# A nanobody against an HPt domain-containing protein, mutation by mutation

The target is an HPt domain-containing protein from Gammaproteobacteria.

Target sequence: MTNHVDRFQQALTVLAGHGHIKQRLIKAYEDHLDDIDEDELPIAMKQAYADLRQSMHQVTPLNGETPVCASVRKMSPEDACECASHVVVIFGELSRLRDDLAAGLPRSDDDPARVPPFLIKSV

Starting nanobody sequence: QVQLVESGGALVQPGGSLRLSCAASGFTGRIFSERWYRQAPGKEREWVAGMRLIGGATSYEDSVKGRFTISRDDARNTVYLQMNSLKPEDTAVYYCNVMSVRYYWGQGTQVTVSS

In silico complex, binder last:
Amino acid sequence: MTNHVDRFQQALTVLAGHGHIKQRLIKAYEDHLDDIDEDELPIAMKQAYADLRQSMHQVTPLNGETPVCASVRKMSPEDACECASHVVVIFGELSRLRDDLAAGLPRSDDDPARVPPFLIKSV
Amino acid sequence: QVQLVESGGALVQPGGSLRLSCAASGFTGRIFSERWYRQAPGKEREWVAGMRLIGGATSYEDSVKGRFTISRDDARNTVYLQMNSLKPEDTAVYYCNVMSVRYYWGQGTQVTVSS
């Protein structure tokens, strides 16, 4: 199953670099995230990615610029930082999901998960 | 310490209404968005509605559009889900979700729509 965690990690490497936040955000998103198929993401992450994509495509481009460039150009610095923080949050959650699957755990480490009601009836 | 406490889940007849609440406390970082998810027995958790704090944009899953409304009371740091015209297929545990430095989840509140 495709998790795309490596794409988000690559985007974070760009975001952790130097340069202005808007330039880093444009490059990180265009190079690594823009072509992700939402249907390939875990259900819990589909809307988080869709929200990020909407923010990165909300402005109609002019004169050959990309939608991402147009949209980030119109952001406040605070909005750009929020988009970058979206990438961090999605990466963290995708990483946890990958680690849980590799370890064979049902969800995550124990306490946040409850036994689903239908499993209780079996015992 | 971060806490999310959902409330308002109940048994209700088809066509009825409920308002769910999610009270948030203990956040020291910026909150970027608040969402509602639901999980029916034997099914995967699905997104229902969301609100971004910057800009206030709301969004809804297609099957609940026009019936459910997400809103926020900033003074009480509480997010609501108003659910109208409830159907048996809306039966699920409803979870509050907050995106901040990571995702935080509430314990869930049970909504049952049955005659």

Everything said here about structure and binding is a computer prediction; nothing has been tested in an assay.

## S100F and Y103H

Residues are numbered straight along each chain, and the nanobody's CDR3 loop holds both Ser100 and Tyr103. What happens if Ser100 becomes a large aromatic ring while Tyr103 becomes a smaller, more polar one? The double mutant ranks lower than the parent sequence, which stays in place. Neither version settles into a pose reliable enough to read contacts from, so the structure cannot say which mutation matters.

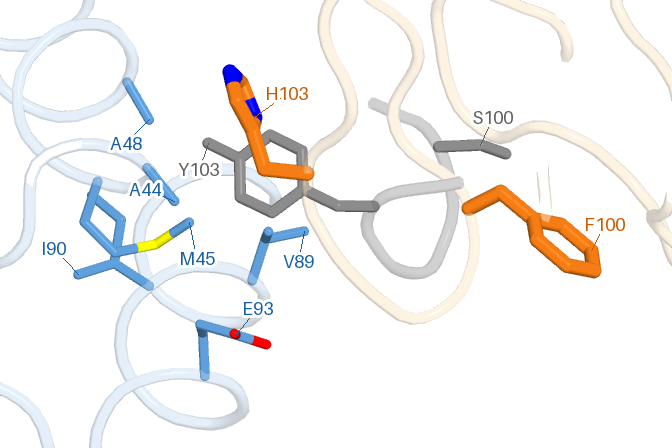
Close-up of S100F and Y103H, with the old side chains in gray, the new ones in orange and target residues Ala44, Met45, Ala48, Val89, Ile90 and Glu93 in blue. These views use one predicted model apiece and draw its polar contacts as dashes; only those that persist from model to model count as bonds in the text.

## F32N and Y103E

Now take one aromatic from CDR1 and one from CDR3. Can Phe32 give way to a polar amide, and Tyr103 to an acid? Predicted affinity decreases, and the parent sequence is kept. Both mutations swap a ring for a smaller, more polar group, which may cost apolar contact. That is only an inference, since the predicted pose is still unsettled.

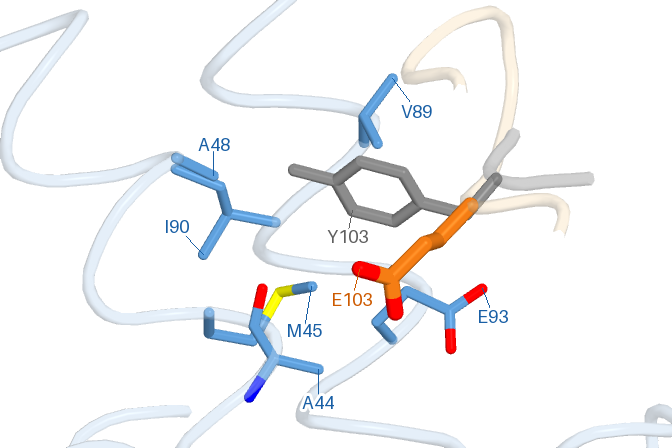
Close-up of Y103E beside target residues Ala44, Met45, Ala48, Val89, Ile90 and Glu93.

## F32Y and V101Y

Suppose the rings are kept and one is added: Phe32 gains a hydroxyl as Tyr, and the small Val101 in CDR3 becomes Tyr too. Is more aromatic surface better? Predicted binding is weaker than for the parent sequence, which carries on unchanged. Tyr is much bulkier than Val, so crowding at 101 is possible, but no dependable contacts exist to confirm it.

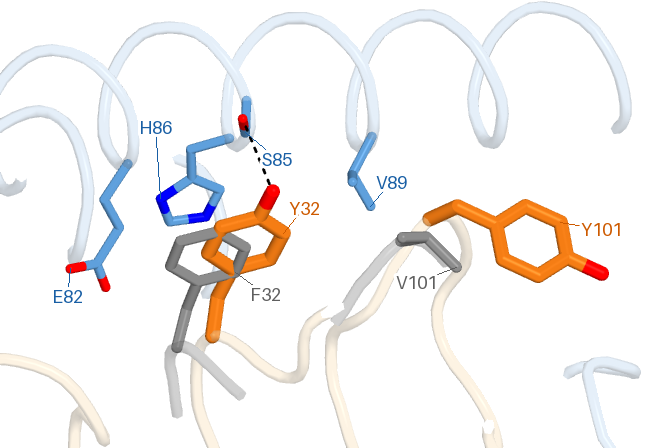
Close-up of F32Y and V101Y beside target residues Glu82, Ser85, His86 and Val89.

## R102Y and Y103K

What if the positive charge in CDR3 moves one place along, with Arg102 becoming Tyr and Tyr103 becoming Lys? This pair ranks below the parent sequence and is dropped. The loop keeps a basic residue and an aromatic one, so overall composition hardly changes. Their order may therefore matter, though the model offers no firm contacts to show why.

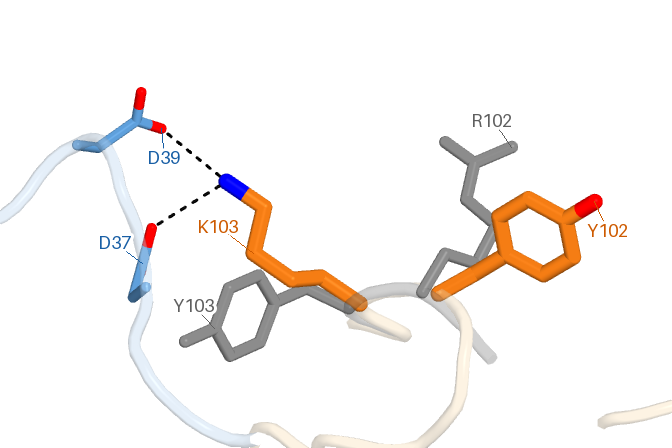
Close-up of R102Y and Y103K, with the old binder laid onto the new pose, beside target residues Asp37 and Asp39.

## S59L and Y103W

Would extra greasy surface help, with CDR2's Ser59 turned into Leu and Tyr103 into the larger Trp? The prediction says no: affinity decreases, and the parent sequence remains. Trp keeps the aromatic character of Tyr, so if position 103 is to blame, size is a likelier culprit than polarity. Leu59 could equally be the cause.

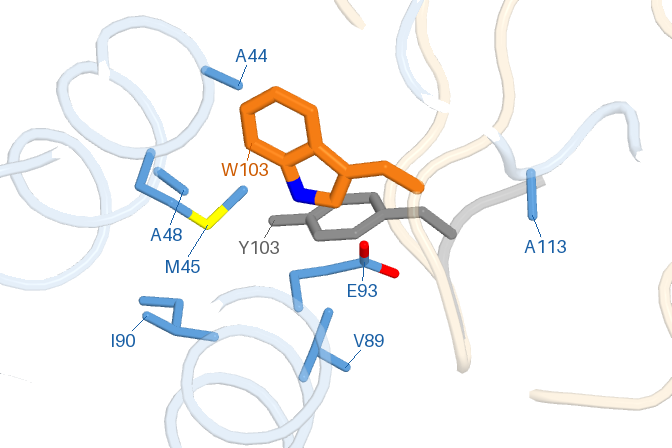
Close-up of Y103W beside target residues Ala44, Met45, Ala48, Val89, Ile90, Glu93 and Ala113.

## S59N and Y103R

Acidic residues outnumber basic ones in the target's sequence. Does an Arg at 103, alongside a polar Asn at 59, exploit that? Predicted binding is weaker again, and neither mutation is carried forward. An overall attraction between charges is evidently not enough here. With no settled pose, the contacts leave the reason open.

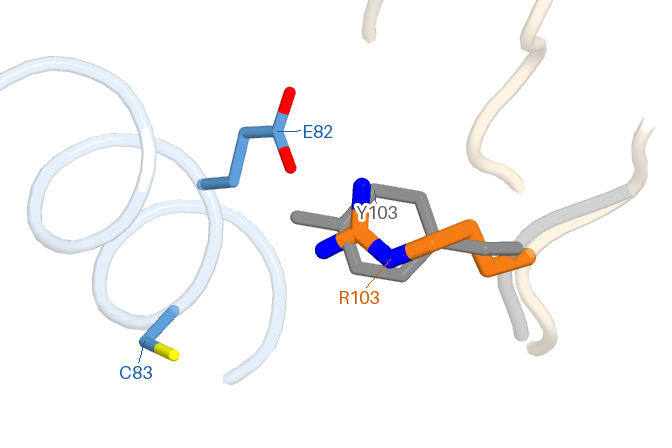
Close-up of Y103R, with the old binder laid onto the new pose, beside target residues Glu82 and Cys83.

## R102S and Y103W

Trp103 can also be tried with a different partner. What if Arg102 shrinks to the neutral Ser at the same time? The variant ranks lower, so the parent sequence holds its place. Losing a positive charge could hurt against a target with many acids, but the larger ring at 103 changes too, and the two effects cannot be separated.

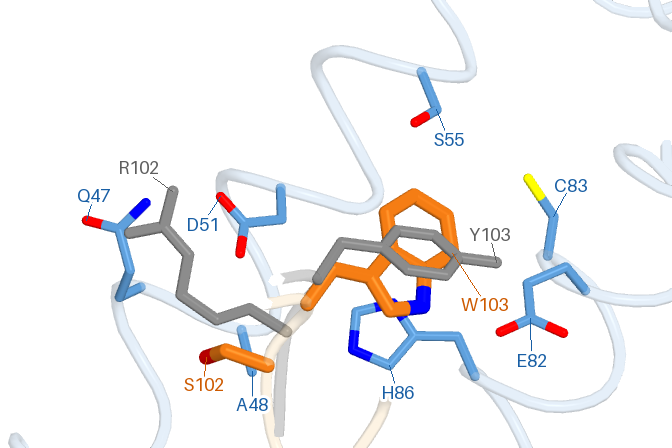
Close-up of R102S and Y103W, with the old binder laid onto the new pose, beside target residues Gln47, Ala48, Asp51, Ser55, Glu82, Cys83 and His86.

## I54E and R102A

In this step, CDR2's apolar Ile54 becomes an acid and Arg102 loses its charge altogether. How does the target respond to a more negative nanobody? Predicted affinity decreases, and the parent sequence is retained. Both mutations shift charge in the negative direction, which probably suits an acid-rich partner poorly. No trustworthy contact is available to test that reading.

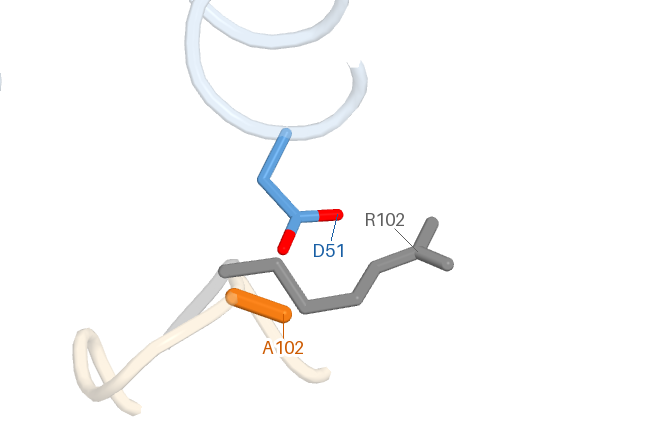
Close-up of R102A, with the old binder laid onto the new pose, beside target residue Asp51.

## F32N and S59Y

Could an aromatic gained in CDR2 make up for one lost in CDR1, with Asn at 32 and Tyr at 59? It does not: the pair ranks below the parent sequence and goes no further. Asn is smaller and far more polar than Phe, a plausible cost, though Tyr59 may contribute and the pose remains unclear.

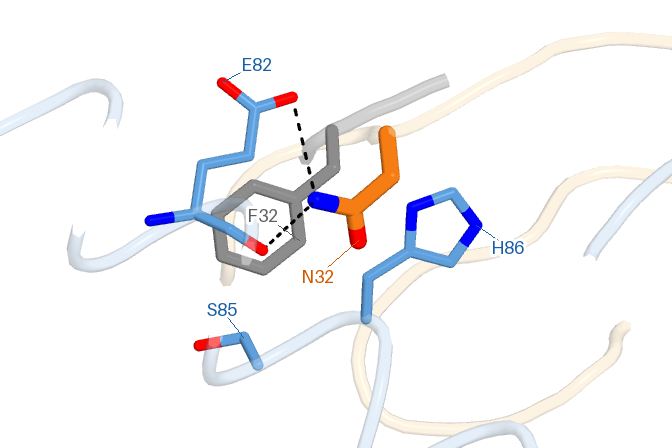
Close-up of F32N beside target residues Glu82, Ser85 and His86.

## F32P and S100P

Proline stiffens a backbone. What does it do when placed in two loops at once, at 32 in CDR1 and at 100 in CDR3? Predicted binding is weaker, and the parent sequence stays. The rigid residue may restrict shapes these loops need, but Phe32's ring is lost as well, and no contacts can be read to decide between the two.

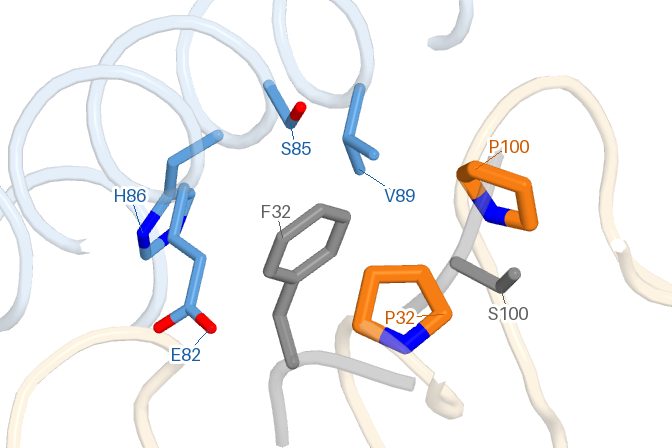
Close-up of F32P and S100P beside target residues Glu82, Ser85, His86 and Val89.

## F32H and V101A

Next come two gentler changes: Phe32 to His, still a ring but more polar, and Val101 to Ala, still apolar but smaller. Do they register? Barely, if at all: the variant ranks level with the parent sequence and does not replace it. Any separate effects could be small or could cancel, and the unsettled pose cannot tell us which.

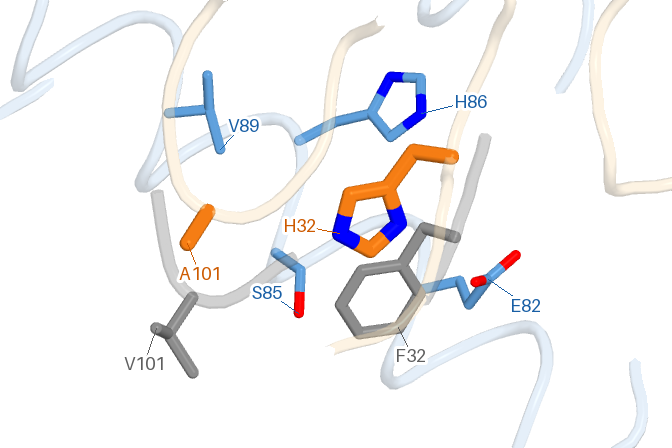
Close-up of F32H and V101A beside target residues Glu82, Ser85, His86 and Val89.

## R52L and I54Y

Turn to CDR2. What if Arg52 gives up its charge for Leu, while Ile54 becomes Tyr? Predicted affinity increases, and both mutations enter the parent sequence. The interface also becomes readable. Tyr54 rests against the target's Glu82 and Cys83 and hydrogen-bonds to His86, while Leu52 lies against Asp51. Tyr combines a broad ring with a polar hydroxyl, which probably suits this mixed surface better than Ile. Leu beside an acid looks less natural, and the pair does not reveal what each mutation contributes.

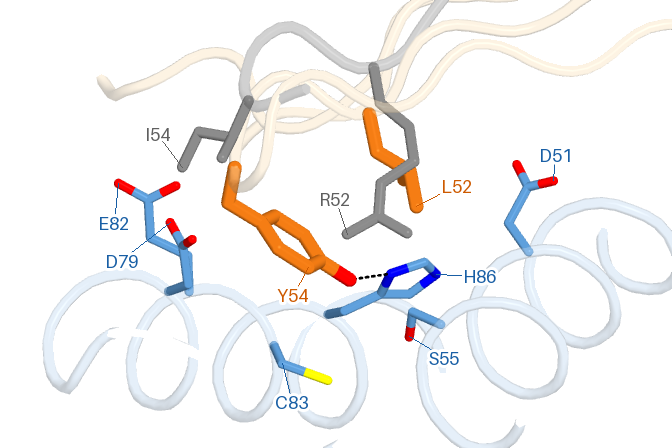
Close-up of R52L and I54Y beside target residues Asp51, Ser55, Asp79, Glu82, Cys83 and His86.

## F32E and G55R

In the new parent sequence, what follows from making Phe32 an acid and giving CDR2's Gly55 a long, positive side chain? The double mutant ranks lower and is set aside. Before the change, Phe32 lies against the target's Glu82 and Ser85, and Gly55 only brushes Asp79. Afterwards, neither position has a dependable contact. An acid at 32 would sit near Glu82, so repulsion between like charges is a reasonable inference. Arg55's share remains unknown.

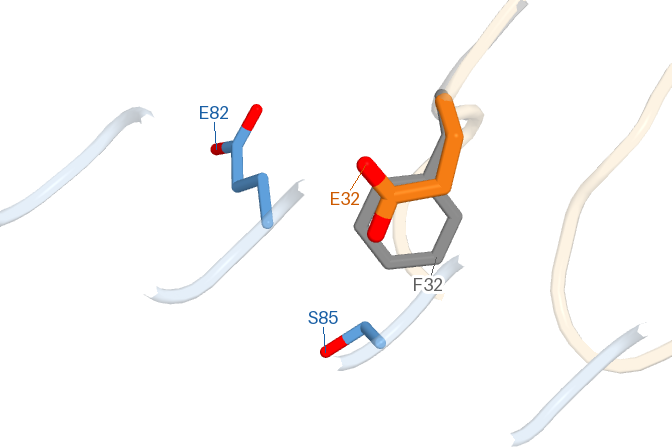
Close-up of F32E, laid onto the earlier design's pose, beside target residues Glu82 and Ser85.

## V101I and Y103I

Can CDR3 do with fewer rings, if Val101 grows slightly to Ile and Tyr103 becomes Ile as well? Predicted binding is far stronger, and both mutations join the parent sequence. Tyr103 had lain against the target's Met45, Ala48, Val89 and Glu93. Ile103 instead meets Ala44, Met45 and Glu93, and its backbone keeps the hydrogen bond to Glu93. Ile101 makes only light contact, with Val89 and Arg96.

The whole pose shifts too. The binder's Tyr37 now reaches Ile43 and its Arg102 forms a salt bridge with Glu93, while its Arg45 lets go of Phe118. A compact, apolar side chain probably fits beside Ala44 and Met45 better than a ring, but the shift and the paired mutation blur the credit.

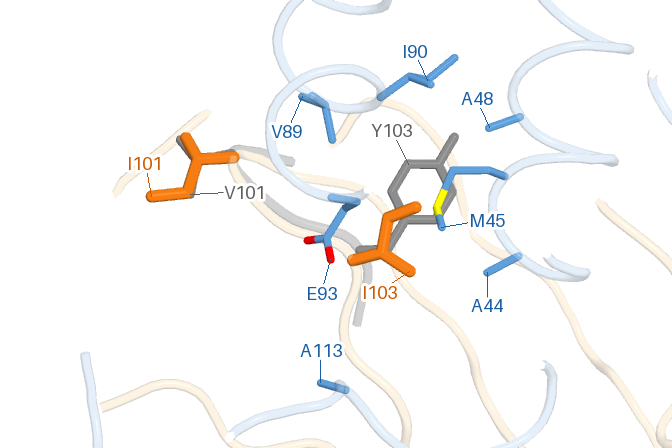
Close-up of V101I and Y103I beside target residues Ala44, Met45, Ala48, Val89, Ile90, Glu93 and Ala113.

## M99L and I101V

How exacting is this apolar part of CDR3? Test it with close relatives: Met99 to Leu, and Ile101 back to Val. Predicted affinity decreases, so the parent sequence keeps Met99 and Ile101. Met99 had touched the target's His86 and Val89; Leu99 holds only Val89. Val101 still makes light contact, now including Glu93. Elsewhere, Phe32 trades Glu82 for His86, Leu52 loses Asp51, and Arg102 gains packing against Glu93. All the side chains exchanged are apolar, so shape and reach probably matter more than polarity.

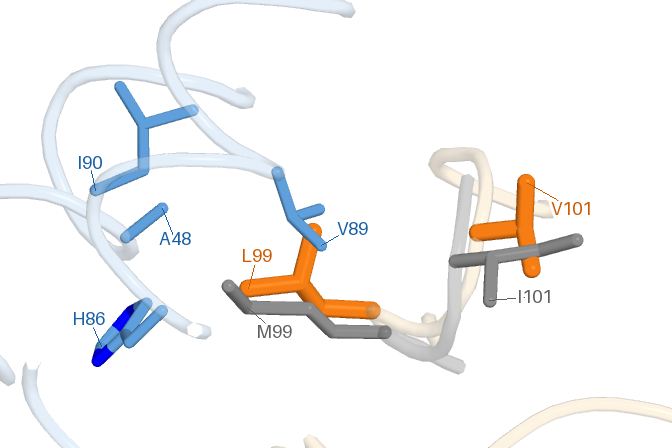
Close-up of M99L and I101V beside target residues Ala48, His86, Val89 and Ile90.

## F32L and L52R

Does position 32 need a ring at all, and what if 52 returns to the Arg of the starting sequence? With both mutations the design ranks higher, and both are carried forward. Leu32 still lies against the target's Glu82 and Ser85, meeting His86 where Phe32 had met Val89. Leu52's contact with Asp51 gives way to a hydrogen bond from Arg52 to Ser55. Tyr54 loses its contact with His86, so the gain is not free. A polar, charged side chain seems more at home than Leu near Asp51 and Ser55, though the benefit cannot be assigned to either mutation alone.

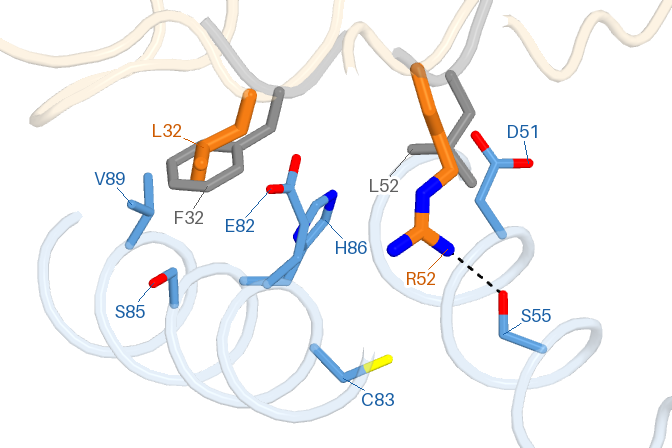
Close-up of F32L and L52R beside target residues Asp51, Ser55, Glu82, Cys83, Ser85, His86 and Val89.

## R35T and M99V

What do Arg35, in CDR1, and Met99 contribute? Replace them with the shorter Thr and Val to find out. Predicted binding is far weaker, and the parent sequence stands. Arg35 had packed against the target's Gln47 and Ala48 and formed a salt bridge with Asp51; Met99 had covered Ala48, His86 and Val89. In the variant, neither position keeps a reliable contact. Thr has no charge with which to replace the salt bridge, a likely part of the loss, but the shorter Val99 may share the blame.

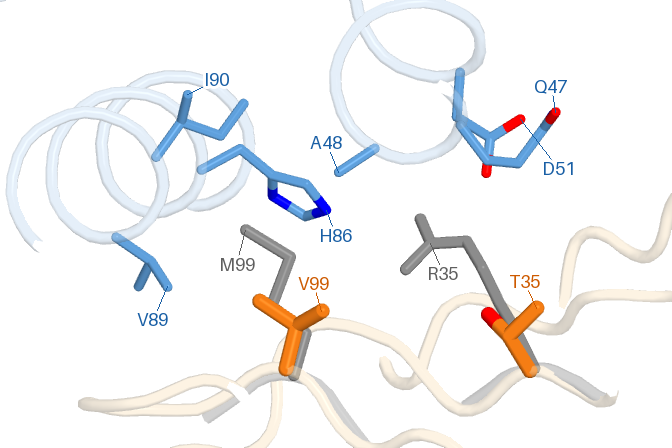
Close-up of R35T and M99V, laid onto the earlier design's pose, beside target residues Gln47, Ala48, Asp51, His86, Val89 and Ile90.

## R35A and N97I

Arg35 can be tested with another partner: Ala at 35, and Ile for Asn97 in CDR3. Does the design tolerate this? The variant ranks far lower, and the parent sequence is unchanged. Ala35 has no lasting contact with the target, and the pose moves. Position 97 only grazes the target's Ala44 both before and after. The missing charge at 35 is therefore the likelier cause, though Ile97 could still have played a part in the shift.

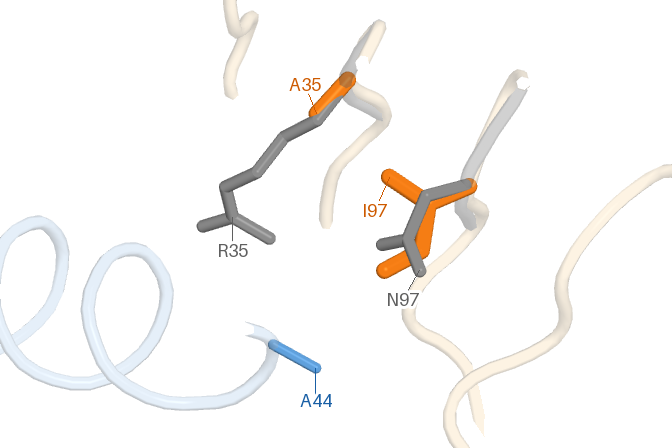
Close-up of R35A and N97I, with the old binder laid onto the new pose, beside target residue Ala44.

## The final sequence

The best design is the one that gained F32L and L52R. It ranks far above the starting sequence and differs from it by F32L, I54Y, V101I and Y103I; position 52 is Arg once more.

Final nanobody sequence: QVQLVESGGALVQPGGSLRLSCAASGFTGRILSERWYRQAPGKEREWVAGMRLYGGATSYEDSVKGRFTISRDDARNTVYLQMNSLKPEDTAVYYCNVMSIRIYWGQGTQVTVSS

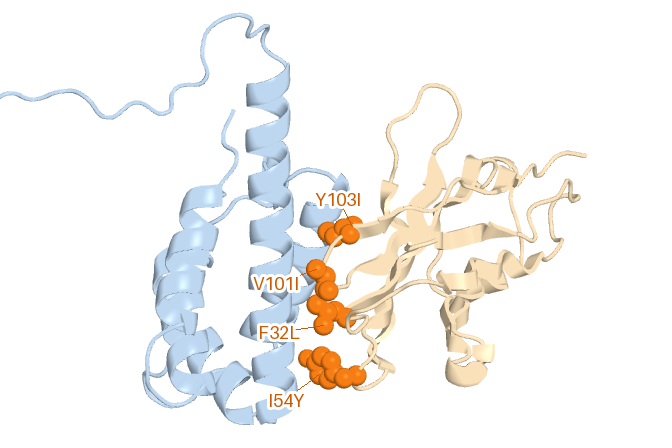
The whole final complex, with the target in pale blue, the binder in pale orange and the side chains that differ from the start as orange spheres.

## What this target wants from a binder

Which positions carry the predicted interface? Basic residues meet the target's acids: the binder's Arg30 pairs with Glu82, Arg35 with Asp51, and Arg102 with Glu93, although Arg102 also lies close to the target's like-charged Arg96. Arg35 has the strongest case, because both variants without it fall far behind, each with a second mutation. Every replacement of Arg102 also ranks lower, but always in company and before the pose is clear. At 52, Arg hydrogen-bonds to Ser55; Leu appears in both a winning and a losing comparison, so the preference is tentative.

Between these charges, the predictions favor fitted apolar side chains. Ile103 suits Ala44 and Met45, while His, Glu, Lys, Arg and Trp at that position all appear in lower-ranked variants. Met99 covers Ala48, His86 and Val89, and variants with Leu or Val there do worse. Ile101 is modestly placed, and its value is less certain. Leu32 works beside Glu82, Ser85 and His86. Tyr54, with its ring and hydroxyl, lies against Asp79 and Glu82. Framework residues Tyr37, Trp47 and Trp105 add contacts with Ile43, Gln47 and Ala44.

What should be avoided? The predictions disfavor stripping the charge from Arg35, and they caution against acids at 32, 54 and 103, or bulky or charged side chains at 103. Most of these mutations were made in pairs, so these are preferences to test one at a time.